An isoleucine on one strand of the target sits among aromatic rings of the starting antibody, with an arginine next to it in sequence. The target is a HicA family addiction module toxin from unclassified Candidatus Melainabacteria, and the binder is an antibody Fv.

Target sequence: MTSIEKLTNKILNNQNDVKINELIKFMEYHGFTYRIGSKGHYIFRKGEKRVGAAVDHPSKRVKSFYVKDCIKMIQEK

Starting design: VH: EVQLVESGGGLVKPGGSLRLSCAASGYTISDDVTHWVRQAPGKGLEWIGYIFDFTDSTHYNEKFKTRFTISVDKAKNSAYLQMNSLRAEDTAVYYCTRLVDDGFDFGYWGQGTLVTVSS VL: DIQMTQSPSSLSASVGDRVTITCRASEDIYKYLAWYQQKPGKVPKLLIYDASSLETGVPSRFSGTGSGTDYTLTISSLQPEDVATYFCQQSLGRPTTFGQGTKLEIK

In silico complex, binder last:
């Protein structure tokens, strides 16, 4: 099982323990690029698809609702 | 009050090195994104790169990636731009910037520090 | 890299005139466009973000519009204090890039 397959399984099965750098790798694998806004607000983009996520301090984790938003955006047709 | 103050500019010979400093006050620099931007005399603006120290994220304009390095010192609440192998075309005023609150655009600028590369 | 081309490179106008400055991106930037004002001897100041949103404290005579690759900054009634160089910036791609600037003078 590749590192990206392990990451995908983690994110799909446990959305409460996702770190921002893991989410970035996951989103990049699905063809998104990103920008970092003020206070650690990330915007992921692929064409017209846009989804945001904020990094929590000090844990470097991302709240599960942002992770769910990102998964939903990947799955949109 | 948010303030950024650049220092360390000056005259340097081609091939030389220089480290610019960006002292931040009114916020914790390691918890925010710091960009470096330069402006050659009478010219437009050119983006160099950014650092978001909290997540160890750095990105550079490819033009500078091999010669310039951005870093943060948490204890001094400062960012740095290390410039190596300087050339005449690197002559510019160098700015550090902070993004606007809740945004992606450069809302806070230091006064700039002049770097002159000349033999 | 996404290239930003401003037009015109310079212009002169009279107080009270309507002034327009255009900026064209080499590809769709999805309204990730900012406008900056740089008065002589000063640092750049953000005027407009997201193509059309005014930054706090910017006079309402400034406005932005556009989508896709084509964007416009408008000053509805030019004032003497608007003498400056104006820059657009796309913030979609890395590297973020600026237009070459438009120098605005008063006749």
């Amino acid at each position: 099982m590749t590192s990206i397959e392990k990451l995908t399984n983690k994110i799909l099965n446990n959305q409460n323990d996702v770190k921002i750098n893991e989410l970035i790798k996951f989103m990049e694998y699905h063809g998104f690029t990103y920008r970092i806004g003020s206070k650690g607000h990330y915007i992921f983009r692929k064409g017209e698809k846009r989804v945001g996520a904020a990094v929590d301090h000090p844990s470097k984790r991302v709240k599960s609702f942002y992770v769910k938003d990102c998964i939903k955006m990947i799955q949109e047709k | 009050e948010v303030q950024l103050v650049e220092s360390g500019g000056g005259l340097v010979k081609p091939g030389g090195s220089l480290r610019l400093s960006c002292a931040a006050s009114g916020y914790t620099i390691s918890d925010d994104v710091t960009h470096w931007v330069r402006q050659a005399p009478g010219k437009g603006l050119e983006w160099i790169g950014y650092i978001f120290d909290f997540t160890d994220s750095t990105h550079y304009n490819e033009k500078f990636k091999t010669r310039f390095t951005i870093s943060v010192d948490k204890a001094k609440n400062s960012a740095y731009l290390q410039m190596n192998s300087l050339r005449a075309e690197d002559t510019a005023v160098y700015y550090c910037t902070r993004l606007v609150d809740d945004g992606f655009d450069f809302g806070y600028w230091g006064q700039g520090t002049l770097v002159t590369v000349s033999s | 890299d996404i290239q930003m081309t401003q037009s015109p490179s310079s212009l002169s106008a009279s107080v009270g005139d309507r002034v327009t400055i255009t900026c064209r991106a080499s590809e769709d930037i999805y309204k990730y466009l900012a406008w900056y004002q740089q008065k002589p001897g000063k640092v750049p100041k953000l005027l407009i973000y997201d193509a059309s949103s005014l930054e706090t404290g910017v006079p309402s005579r400034f406005s932005g519009t556009g989508s896709g690759t084509d964007y416009t900054l408008t000053i509805s009634s030019l004032q003497p204090e608007d003498v400056a160089t104006y820059f657009c910036q796309q913030s979609l791609g890395r590297p973020t890039t600026f237009g070459q600037g438009t120098k605005l003078e008063i006749k």

All structures and binding outcomes here come from computation, not measurement. HC and LC mark the binder's heavy and light chains, each numbered sequentially rather than by an antibody convention.

## Variant 1: HC V100S

Problem: HC V100, in CDR-H3, hydrogen bonds through its backbone to target S38. What happens when it becomes serine?

Solution: The variant underperforms the starting design in silico and is set aside. No reliable pose emerges. Since the original bond uses the backbone, the branched valine may matter mainly for holding the loop in shape.

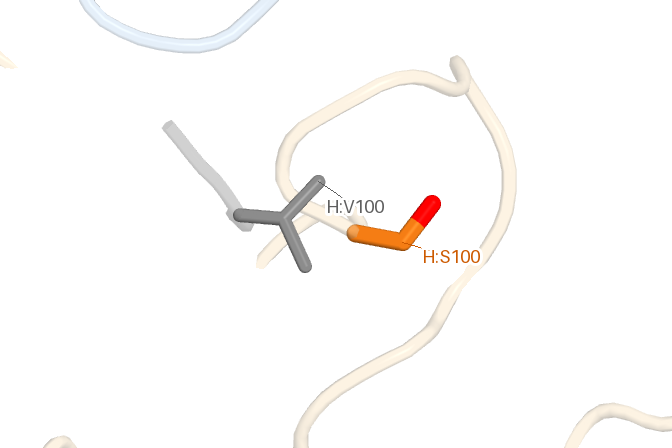
HC V100S has no target residue near enough to draw; close-ups show old side chains in gray, new ones in orange and target residues in blue. In every panel, a dashed line is a polar contact in that particular model; the text counts only contacts that most of the models share.

## Variant 2: HC Y50S

Problem: The ring of HC Y50, in CDR-H2, rests against target I36. How does serine fare here?

Solution: The replacement is predicted to be severely damaging, and the binder cannot be placed with confidence. Serine keeps a hydroxyl but probably leaves the hydrophobic target I36 poorly covered.

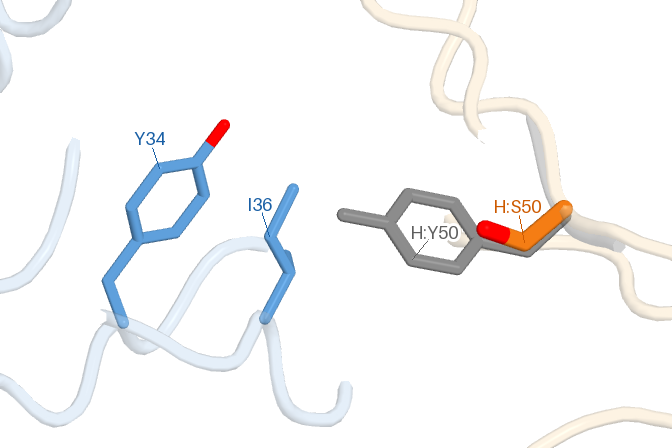
HC Y50S is laid onto the earlier design's pose, beside target Y34 and I36.

## Variant 3: LC S91A

Problem: LC S91, in CDR-L3, touches target R35 and hydrogen bonds to it. What follows when alanine removes the hydroxyl?

Solution: This variant outperforms the starting design in silico and becomes the running best. LC A91 bonds to target R35 through its backbone, suggesting that a small side chain lets the arginine reach the main chain, with no hydroxyl needed.

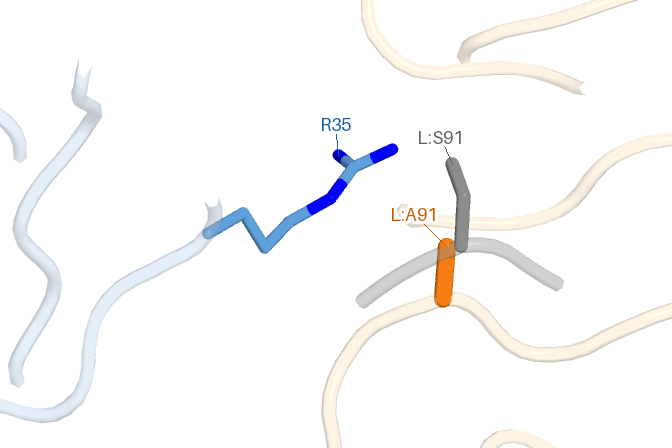
LC S91A is shown with target R35.

## Variant 4: HC L99F

Problem: HC L99, in CDR-H3, lies against target G37 and S38. What does phenylalanine do in its place?

Solution: It underperforms the running best by a wide margin in silico and yields no dependable pose. Glycine lets a partner come close to the target backbone, where a rigid ring may not fit as leucine does.

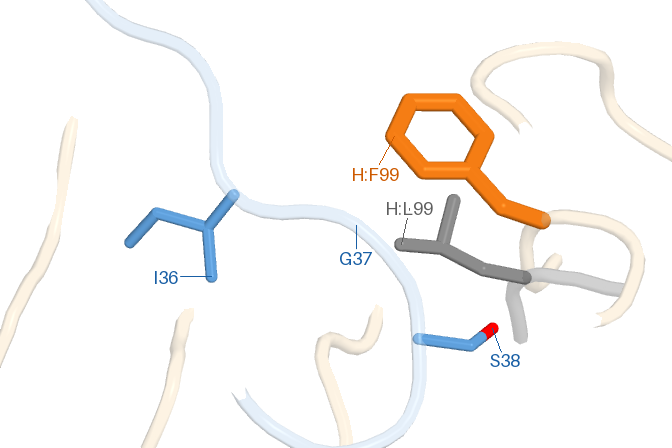
HC L99F appears with target I36, G37 and S38.

## Variant 5: LC A91Q

Problem: LC A91 holds target R35 by a backbone hydrogen bond. How does the longer, polar glutamine compare?

Solution: Glutamine is predicted to be damaging, so alanine stays. LC Q91 still hydrogen bonds to target R35, but HC contacts shift: HC F52 trades target Y42 for K39, and HC F54 leaves target P58. The extra length may nudge the whole target aside.

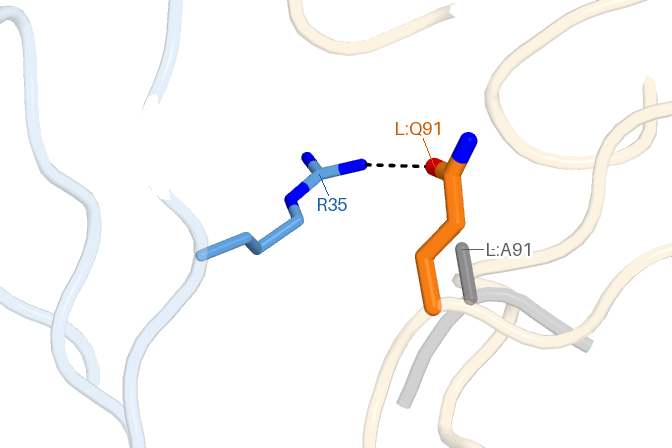
LC A91Q is drawn beside target R35.

## Variant 6: HC F52V

Problem: HC F52, in CDR-H2, nestles against target I36, G40 and Y42. What is the effect of valine, also hydrophobic but smaller?

Solution: The variant underperforms badly in silico, and its pose is uncertain. Valine probably cannot span the patch that the flat ring covers.

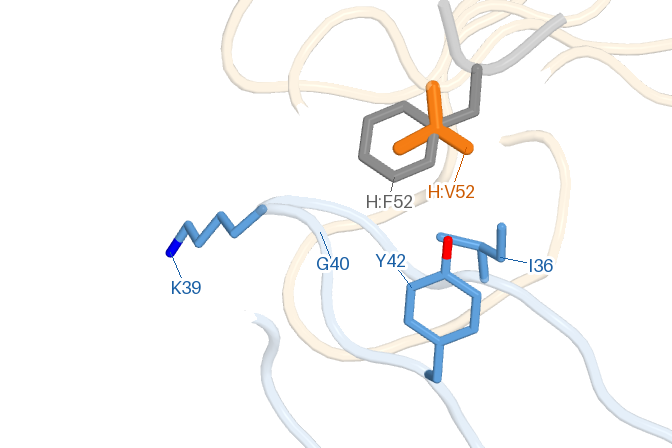
HC F52V is shown with target I36, K39, G40 and Y42.

## Variant 7: LC Y32W

Problem: LC Y32, in CDR-L1, leans on target R45 and R50 and hydrogen bonds to the latter. How does tryptophan fare?

Solution: The replacement is predicted to be damaging. LC W32 meets target I43 instead of those arginines, while LC R94 gains a salt bridge to target E28. The larger ring may be too bulky to sit where tyrosine does.

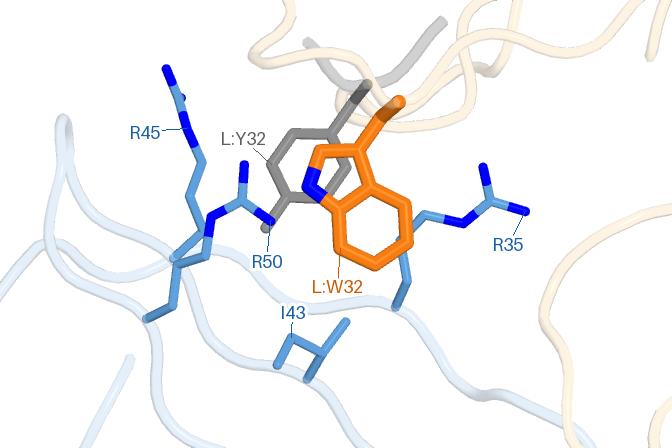
LC Y32W appears among target R35, I43, R45 and R50.

## Variant 8: LC Y30R and LC L92S

Problem: LC Y30, in CDR-L1, covers target G47 and E48, and LC L92, in CDR-L3, touches target R45. What happens when they become arginine and serine, respectively?

Solution: Together they are predicted to be highly damaging, leaving no trustworthy pose. Lost packing may outweigh any attraction between the new arginine and target E48, but neither replacement can be blamed alone.

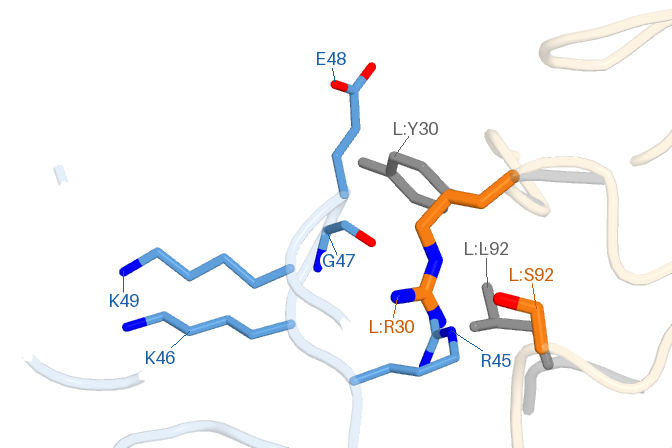
LC Y30R and LC L92S are laid onto the earlier design's pose, near target R45 through K49.

## Variant 9: HC D102K

Problem: HC D102, in CDR-H3, hydrogen bonds to target S38 through its backbone. What does reversing its charge with lysine do?

Solution: In silico, the variant underperforms the running best. The backbone bond survives, while HC D32 gains contact with target S38 and HC D31 loses target H57. These shifts explain little; positive charge may simply suit this basic site less well.

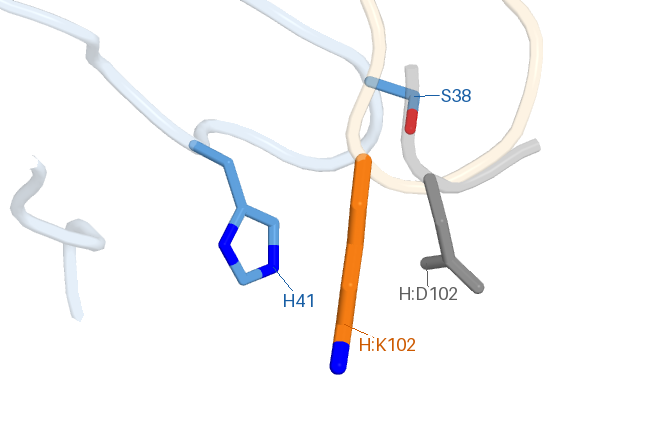
HC D102K is drawn with target S38 and H41.

## Variant 10: HC V33T and HC Y50H

Problem: HC V33, in CDR-H1, and HC Y50 both press on target I36. How do threonine and histidine serve in their places?

Solution: The pair underperforms heavily in silico, with no pose firm enough to interpret. Both replacements add polarity around a hydrophobic side chain, a plausible cause, although their effects cannot be separated.

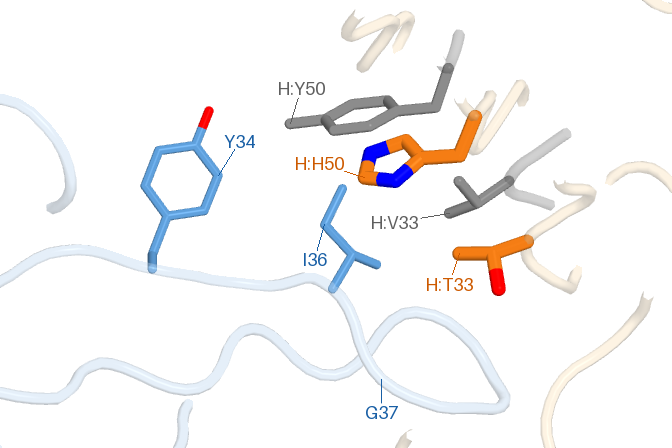
HC V33T and HC Y50H are shown with target Y34, I36 and G37.

## Variant 11: LC T96Y

Problem: LC T96, in CDR-L3, has no consistent contact with the target. What comes of placing tyrosine there?

Solution: Tyrosine is predicted to be advantageous and joins LC S91A in the running best. It only grazes target R35, which gains a salt bridge to LC D50. Meanwhile HC T55 loses its hydrogen bond to target Y42, and LC Y32 its packing against target R50. The benefit may be indirect, through repositioning of target R35.

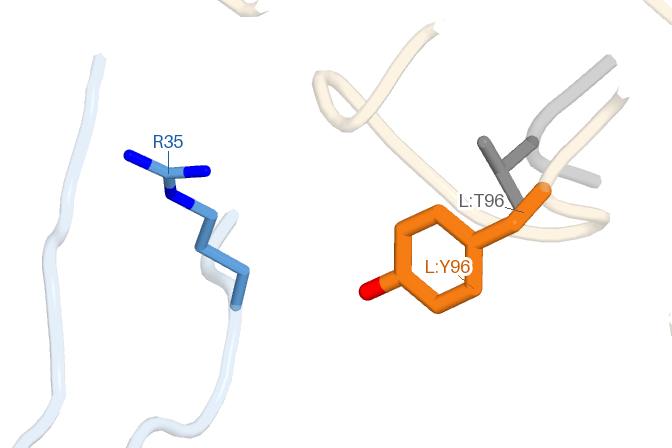
LC T96Y appears beside target R35.

## Variant 12: LC Y32E

Problem: LC Y32 now rests against target R35 and R45. How does glutamate compare with the ring?

Solution: The variant outperforms the running best in silico and takes its place. LC E32 forms salt bridges with both arginines and still lies against target R45. LC D50 gives up its bridge, while hydrogen bonds form from HC D31 to target H57 and from HC T55 to target Y42. Charge pairing suits this patch, but the gain could equally come from a less bulky side chain.

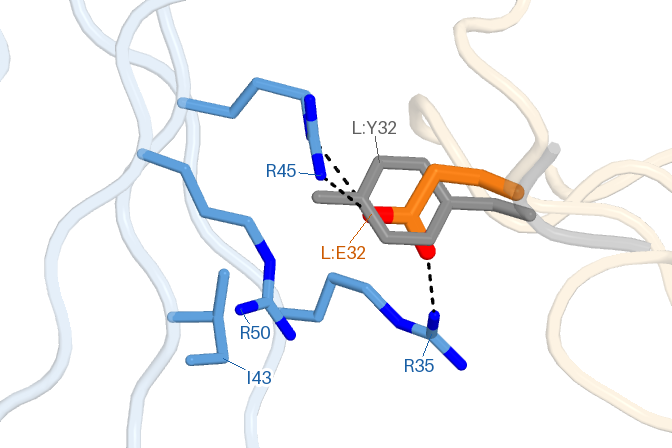
LC Y32E is shown among target R35, I43, R45 and R50.

## Variant 13: HC L99F

Problem: HC L99 still touches target G37 and S38. How does phenylalanine fare with LC T96Y and LC Y32E in place?

Solution: It is again predicted to be damaging, though less severely. HC F99 retains contact only with target G37. HC G103 loses its hydrogen bonds to target S38, although HC V100 gains one, and HC F104 leaves target H41. The ring appears to disturb the close fit of CDR-H3.

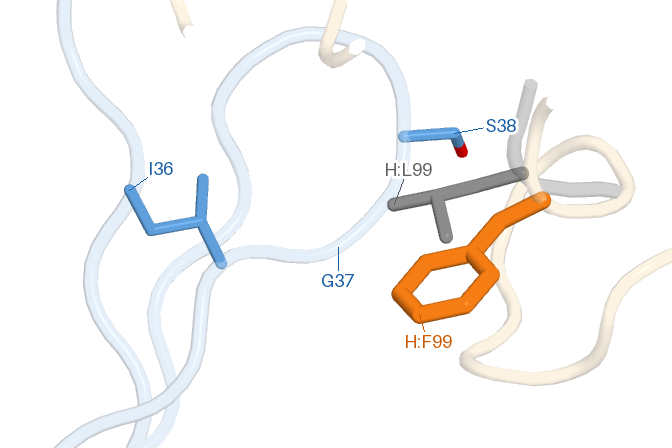
HC L99F is drawn beside target I36, G37 and S38.

## Variant 14: HC S57E and HC F106L

Problem: HC S57, in CDR-H2, only brushes target Y34 and I36, and HC F106, in CDR-H3, makes no lasting target contact. What happens when they become glutamate and leucine, respectively?

Solution: The pair is predicted to be advantageous, and both are carried forward. HC E57 lies against target Y34 and Y42 and hydrogen bonds to both, while HC L106 stays off the target. LC A91 loses its backbone bond to target R35, and LC R94 its contact with target Y34. Glutamate's longer reach plausibly helps, but leucine could also contribute from within the binder.

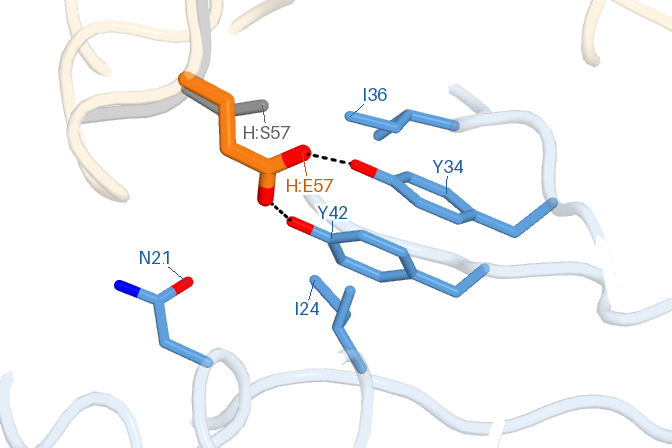
HC S57E is shown with target N21, I24, Y34, I36 and Y42.

## Variant 15: LC E32I

Problem: LC E32 forms salt bridges with target R35 and R45. What does the uncharged isoleucine do here?

Solution: Isoleucine is predicted to be tolerated, about level with the running best, which keeps glutamate. LC I32 sits against both arginines, while LC L92 loses contact with target R45. The salt bridges therefore seem dispensable, and size may matter more than charge here.

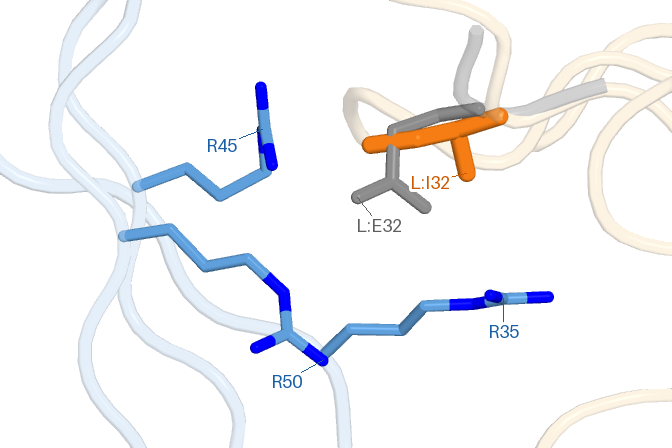
LC E32I appears with target R35, R45 and R50.

## What the predictions favor

The overall best is variant 14, which far outperforms the starting design in silico and has a confidently modelled interface. It carries HC S57E, HC F106L, LC Y32E, LC S91A and LC T96Y.

Final design: VH: EVQLVESGGGLVKPGGSLRLSCAASGYTISDDVTHWVRQAPGKGLEWIGYIFDFTDETHYNEKFKTRFTISVDKAKNSAYLQMNSLRAEDTAVYYCTRLVDDGFDLGYWGQGTLVTVSS VL: DIQMTQSPSSLSASVGDRVTITCRASEDIYKELAWYQQKPGKVPKLLIYDASSLETGVPSRFSGTGSGTDYTLTISSLQPEDVATYFCQQALGRPYTFGQGTKLEIK

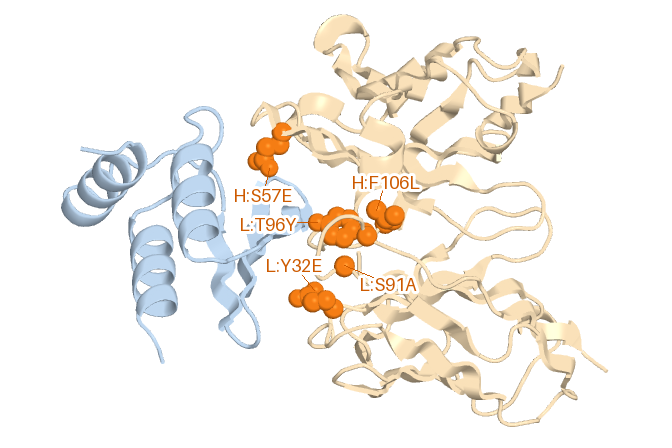
The final complex shows the target in pale blue and the binder in pale orange, with side chains that differ from the start as orange spheres.

The predictions favor a hydrophobic, largely aromatic enclosure for target I36, built from HC V33, Y50, F52 and F104, with HC F54 covering the target loop from V55 to K60. Along target G37 and S38, they favor leucine at HC 99 and a CDR-H3 backbone close enough to hydrogen bond, with HC V100 and D102 retained. Glutamate at HC 57 reaches target Y34 and Y42, though it is tested only alongside HC L106.

Around target R35 and R45, the preferred side chains are a small alanine at LC 91, a tyrosine at LC 96 and a medium-sized residue, acidic or aliphatic, at LC 32. The predictions argue against shrinking the rings around target I36 or making that enclosure more polar, adding bulk at HC 99, LC 91 or LC 32, placing lysine at HC 102, and giving up the packing of LC Y30 and L92 together.